Q: Which surface of the target, a DUF1844 domain-containing protein, does this 78-residue minibinder cover?

Target: MEEEKKNFVPPEPDFTFFVTTLSLQASIALGQIANPATSKTEIDLVQAKFLIDTLGMLQDKTKGNLNDGEYKLLENLLYDLRSIYLSKEKGEKK

Starting binder: SREELEAQLRFLQSQAVQNALYIFLYKVKRKMAEESTELSPEEAAKKVKYYSEKVDYYEEEQADLKRQIAEVEAELAQ

This is the structural model for those sequences.
């Protein structure tokens, strides 16, 4: 019984969880978050662009079907990630 | 054995990636609750407390996982 409190209980899968998964991967690819497996910071702009474009595709496919929280989350994630991507792209081209 | 240590390392690293995702998710949900215009202040406070507890739990687990990973890496370096 008391060992149940130590059992790992994953979050409920929902739209927020799904887009958060992609956003985390994009943040790692942008060097904003260290790779949790290695604790090292990486930059892979090709992968970052792919993940950001995937989130943009999801925004288009889900138009009219998101609640306000989901809509605002996705909009904010895309704005932030795209801003960081452009900043990194400028630095890359030096 | 070296093979057992390498398998343990891969398992621990996979757990660290999963915990990082849960930490990130619960921080996102906490911010959504803090900024909600549809929740009453009492409902928002309950959700913020719950999500903060989840963040604390998984951050503690992550710190422990990082220590375990470092220990296995040291063993493999011998």
């Amino acid at each position: 019984m008391e060992e149940e409190k130590k059992n790992f209980v994953p979050p409920e899968p929902d739209f927020t969880f799904f887009v958060t998964t992609l956003s985390l991967q994009a943040s790692i690819a942008l060097g904003q978050i260290a790779n949790p497996a290695t604790s090292k910071t990486e930059i892979d702009l090709v992968q970052a662009k792919f993940l950001i474009d995937t989130l943009g595709m999801l925004q288009d496919k889900t138009k009219g079907n998101l609640n306000d929280g989901e809509y605002k989350l996705l909009e904010n994630l895309l704005y932030d990630l795209r801003s960081i991507y452009l900043s990194k792209e400028k630095g890359e081209k030096k | 054995s070296r093979e057992e240590l390498e398998a343990q390392l891969r398992f621990l690293q996979s757990q660290a990636v999963q915990n990082a995702l849960y930490i990130f998710l619960y921080k996102v949900k906490r911010k959504m609750a803090e900024e909600s215009t549809e929740l009453s202040p009492e409902e928002a406070a309950k959700k913020v407390k719950y999500y903060s507890e989840k963040v604390d739990y998984y951050e503690e687990e992550q710190a422990d996982l990082k220590r375990q990973i470092a220990e296995v890496e040291a063993e493999l370096a011998q």

A: It covers the target's loop from F8 to D14, the helix face from T16 to L24, and patches around P36 and L73. The binder's first helix supplies most contacts, while Y58 on its second helix reaches the F8 loop. Every structure and change in binding here is predicted, not measured.

Q: How does predicted affinity change with the binder mutations Q18R, F24L and L25Y?

A: It rises, making this mutant the running best. On the first helix, R18 gains contact with target F8. The smaller L24 keeps target T20 and L24 but loses target S23 and I33. Y25 gives up target T20 and hydrogen-bonds to target D14, which leucine's side chain cannot do. No mutation can take sole credit.

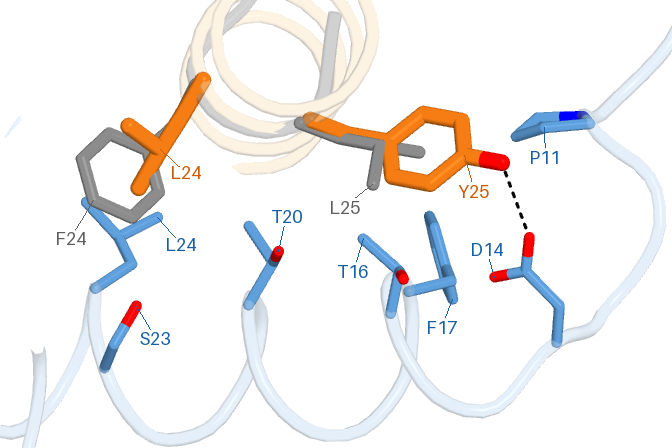
L25Y and F24L beside target D14, F17 and T20, with old side chains gray, new ones orange and target residues blue. Throughout, dashed lines are the polar contacts of just the one model drawn; a bond that most other predictions lack is treated as absent in the text.

Q: Does binding survive L24Q, M32Q, Y57W and Y58R intact?

A: No, predicted binding weakens, so the running best stands. Q24 loses target L24, and Q32 only grazes target G69, where methionine rests. On the second helix, R58 meets target F8, while position 57 stays disengaged. Polar glutamine may suit the target's leucine poorly.

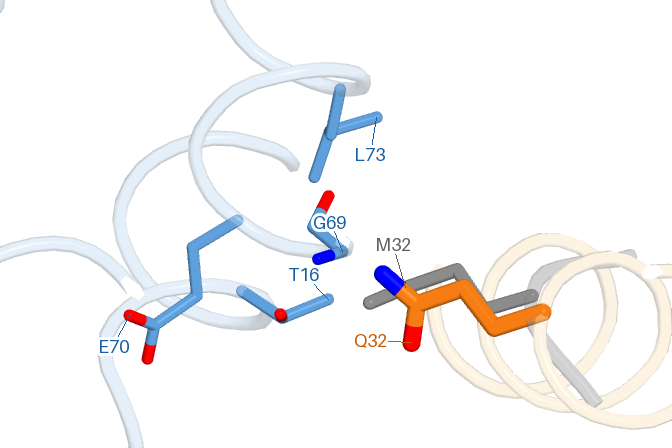
M32Q near target T16, G69 and L73.

Q: Which direction does affinity move with L21F?

A: Sharply downward in the prediction, so leucine stays. L21 nestles among target F17, T20, T21 and L24, whereas the mutant cannot be placed reliably. A rigid ring is probably too bulky here.

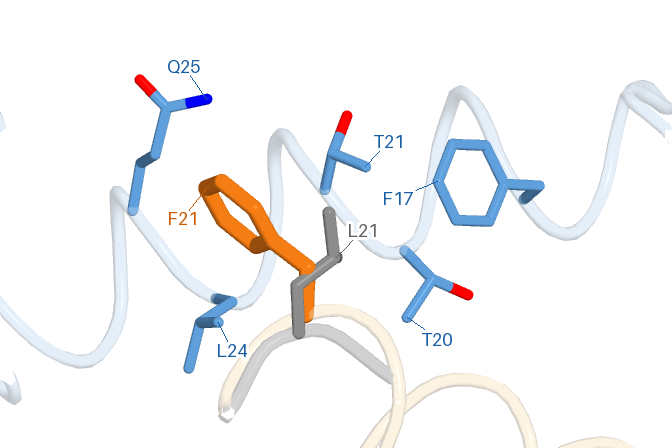
L21F among target F17, T20, T21 and L24.

Q: Describe the change in predicted affinity from N19A.

A: It rises greatly, and A19 joins the running best. Asparagine has no lasting target contact at this first-helix position. Alanine touches target F8, as binder Q15 and L65 now do too. A small, helix-favoring side chain plausibly lets that ring settle closer.

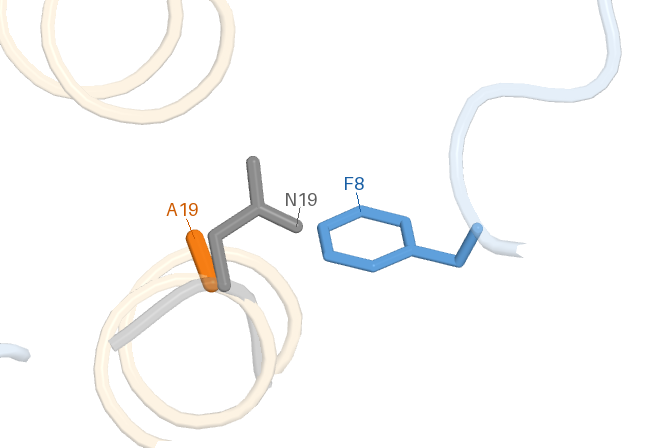
N19A beside target F8.

Q: Does binding come through Q13L, V17I and Y58N intact?

A: No, it is predicted to weaken greatly, and the mutant is dropped. In the running best, Q13 and V17 lie against target A37, while Y58 touches target F8 and hydrogen-bonds to the backbone of target V9. No dependable complex emerges for the mutant, leaving the cause uncertain.

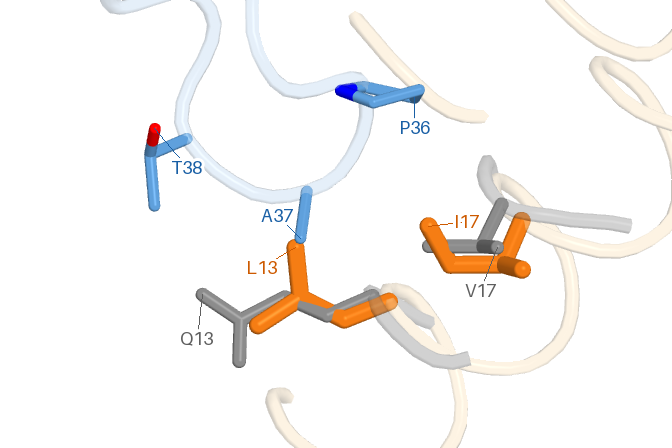
V17I and Q13L near target P36, A37 and T38, with the mutant laid onto the earlier design's pose.

Q: Which way does affinity go with R18Y, A20V, Y26Q and I69L?

A: Far downward, as modelled, so none is kept. V20 adds target L24 to alanine's contact with target P36. However, Y18 loses target F8, positions 26 and 69 lose faint contacts, and binder Y58 loses its backbone hydrogen bond. Loosening along the F8 loop may outweigh the gains.

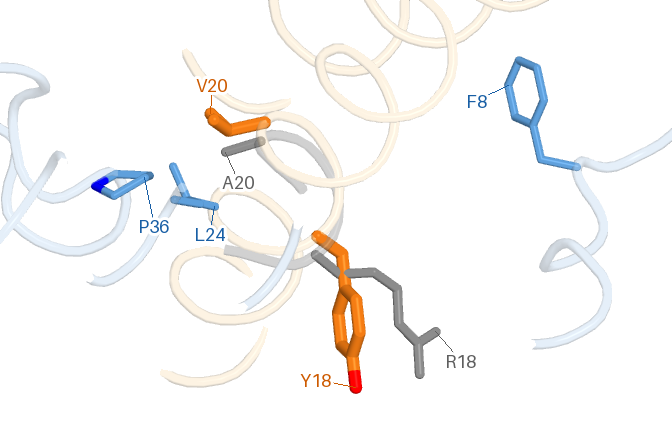
A20V and R18Y with target F8, L24 and P36.

Q: What happens to predicted affinity with A19L, L21Y and Y57W?

A: It falls steeply, leaving the running best unchanged. L19 still touches target F8, but binder R18 and L65 no longer do. Y21 trades target F17 and T20 for target Q25, and W57 loses tyrosine's hold on target K5 and K6. All three side chains grow, so crowding is plausible.

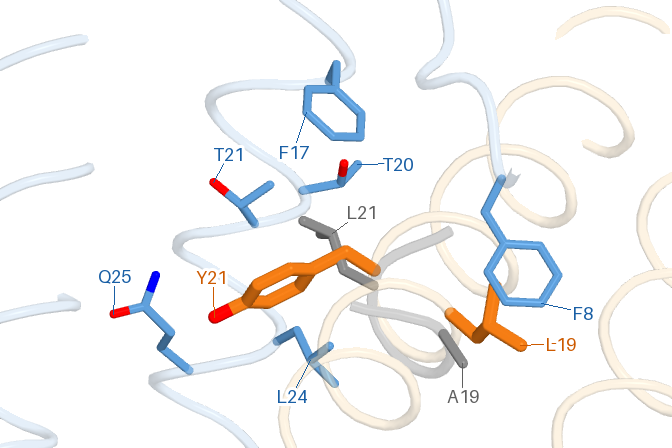
L21Y and A19L with target F8, F17, T21 and Q25.

Q: Does binding withstand A16L, A19N and Y22N?

A: No, expected binding is much weaker, and the mutant is set aside with no trustworthy bound structure. A16 only skims target P36, but A19N reverses an earlier gain, and Y22N removes a ring touching target F8, P10, P11 and F17. Asparagine probably covers that nonpolar patch poorly.

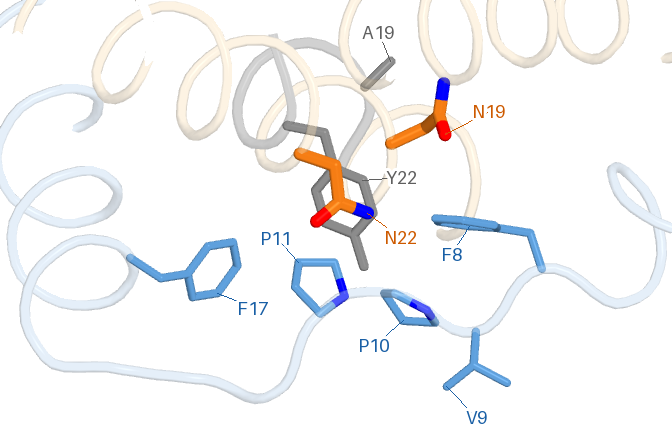
Y22N and A19N near target F8, P10, P11 and F17.

Q: Where does affinity move with Y58A?

A: Steeply downward in the prediction, so tyrosine stays. Alanine loses both the contact with target F8 and the hydrogen bond to target V9's backbone. Binder Q15 and L65 also let go of target F8, suggesting that Y58 helps seat this loop.

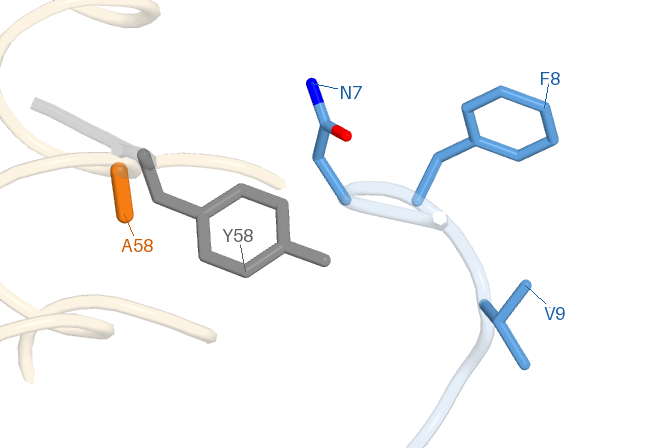
Y58A beside target N7, F8 and V9.

Q: Describe how predicted affinity responds to V28I, E38K, Y57K and E61I.

A: It rises, and all four enter the running best. The larger I28 keeps target L73 and adds target T20. K38, in the binder's loop, brushes target D68, whose negative charge may suit lysine better than glutamate. Position 57's backbone hydrogen bond moves from target K6 to N7, and I61 retains target N7 and F8. Their contributions cannot be separated.

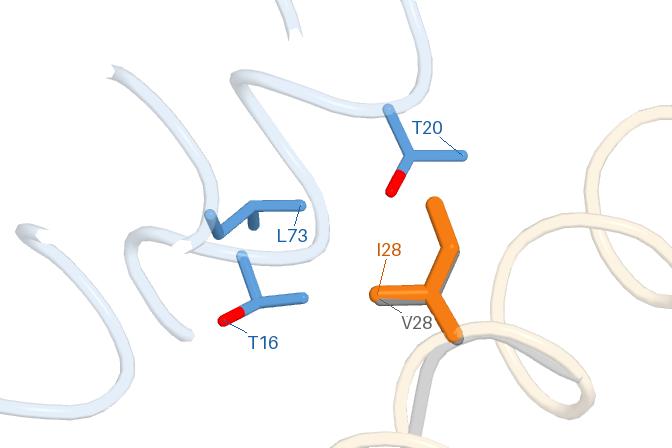
V28I with target T16, T20 and L73.

Q: Does binding survive V55I, E60A and E75A intact?

A: Yes, predicted binding is about the same, and the running best stands. These second-helix positions make no persistent target contact before or after.

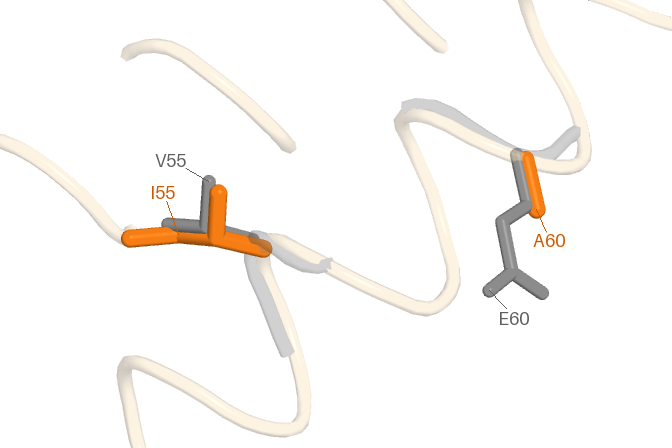
V55I and E60A, with no target residue close enough to draw.

Q: Which direction does affinity take with A63R, K66R and E75A?

A: Predicted affinity essentially stays put, and none is carried forward. K66 only grazes target S39, and none of the new second-helix side chains engages the target steadily.

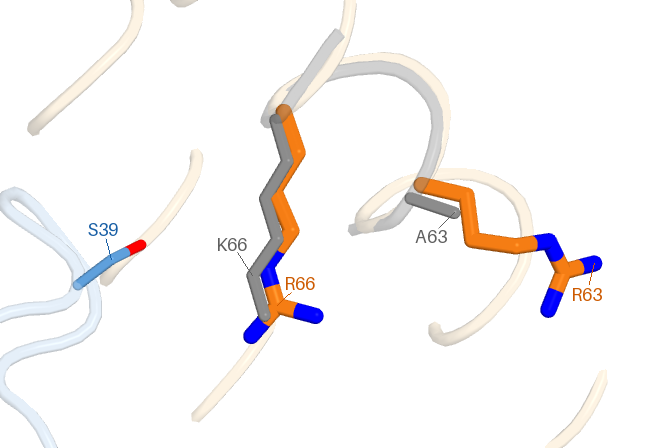
K66R and A63R with target S39.

Q: How does predicted affinity change with A19K, Y22L and L24D?

A: It falls a long way, and the mutant is discarded without a reliable placement. Lysine may crowd target F8, leucine lacks Y22's broad ring, and aspartate puts charge where the binder meets target T20 and L24. Any of these could contribute.

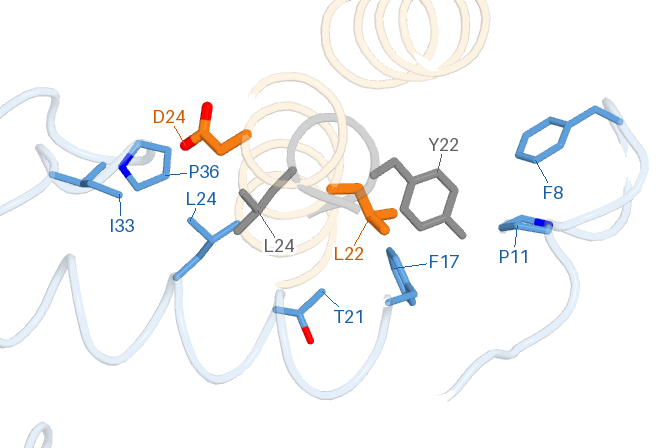
Y22L and L24D near target F8, P11, F17 and L24.

Q: Is binding intact after V17T, R18I and K57L?

A: No, modelled binding weakens, so the running best remains. T17 only brushes target A37, where valine sits firmly. I18 keeps target F8, but L57 loses the hydrogen bond to target N7's backbone, which its nonpolar side chain cannot supply.

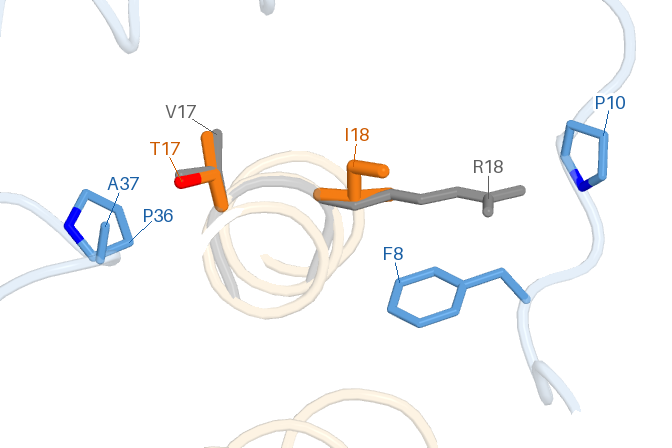
V17T and R18I with target F8, P36 and A37.

Q: Which way does affinity move with V55I alone?

A: Nowhere much, by prediction, and valine stays. Neither side chain holds the target. Binder Q13 loses a hydrogen bond to target A37's backbone, without evident cost.

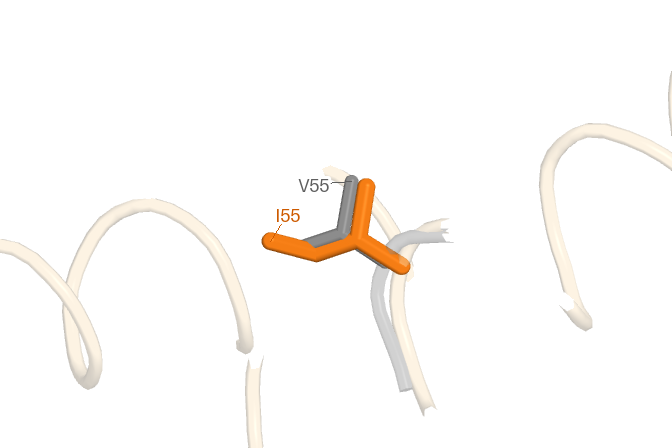
V55I, with no target residue near enough to show.

Q: Describe the change in predicted affinity from R18Q, L24H, Y25L and K29Y.

A: It falls heavily, and the mutant is rejected, its bound arrangement unresolved. The mutations remove Y25's hydrogen bond and K29's salt bridge to target D14, and replace side chains touching target F8, T20 and L24. Leaving that aspartate unpartnered may matter, though nothing isolates it.

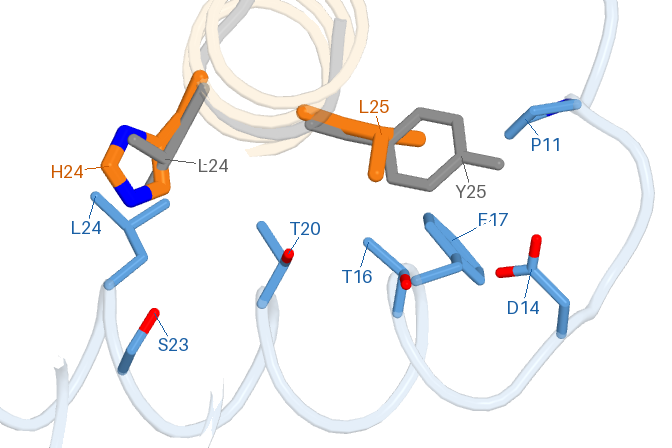
Y25L and L24H beside target D14, F17, T20 and L24.

Q: Which design is best overall?

A: The one carrying Q18R, N19A, F24L, L25Y, V28I, E38K, Y57K and E61I. Its interface is confidently modelled, and its predicted binding is far better than the start's.

Final binder: SREELEAQLRFLQSQAVRAALYILYYKIKRKMAEESTKLSPEEAAKKVKYYSEKVDKYEEIQADLKRQIAEVEAELAQ

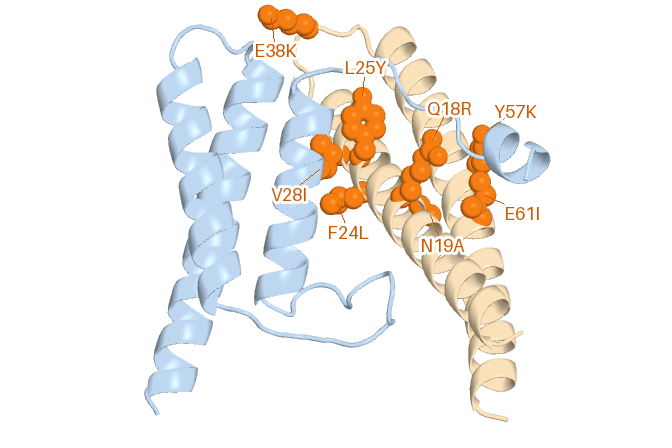
The final complex, target pale blue and binder pale orange, with side chains that differ from the start as orange spheres.

Q: What does this target want from a binder?

A: The predictions favor surrounding target F8, with a small alanine at binder position 19 and a tyrosine at 58 that also hydrogen-bonds to the loop's backbone. Against the target's helix, they favor leucine at 21. Single mutations support these three choices.

Less directly, grouped mutations and contacts favor the binder's aromatic Y22, aliphatic L24 and I28, R18 beside target F8, a hydrogen-bonding side chain at 57, and Y25 and K29 as partners for target D14.

The predictions argue against rings at 21 and shrinking Y58, and more tentatively against bulk at 19 or polarity at 24. The mutations at binder positions away from the interface, such as 55, 60, 63 and 75, bring no clear predicted gain.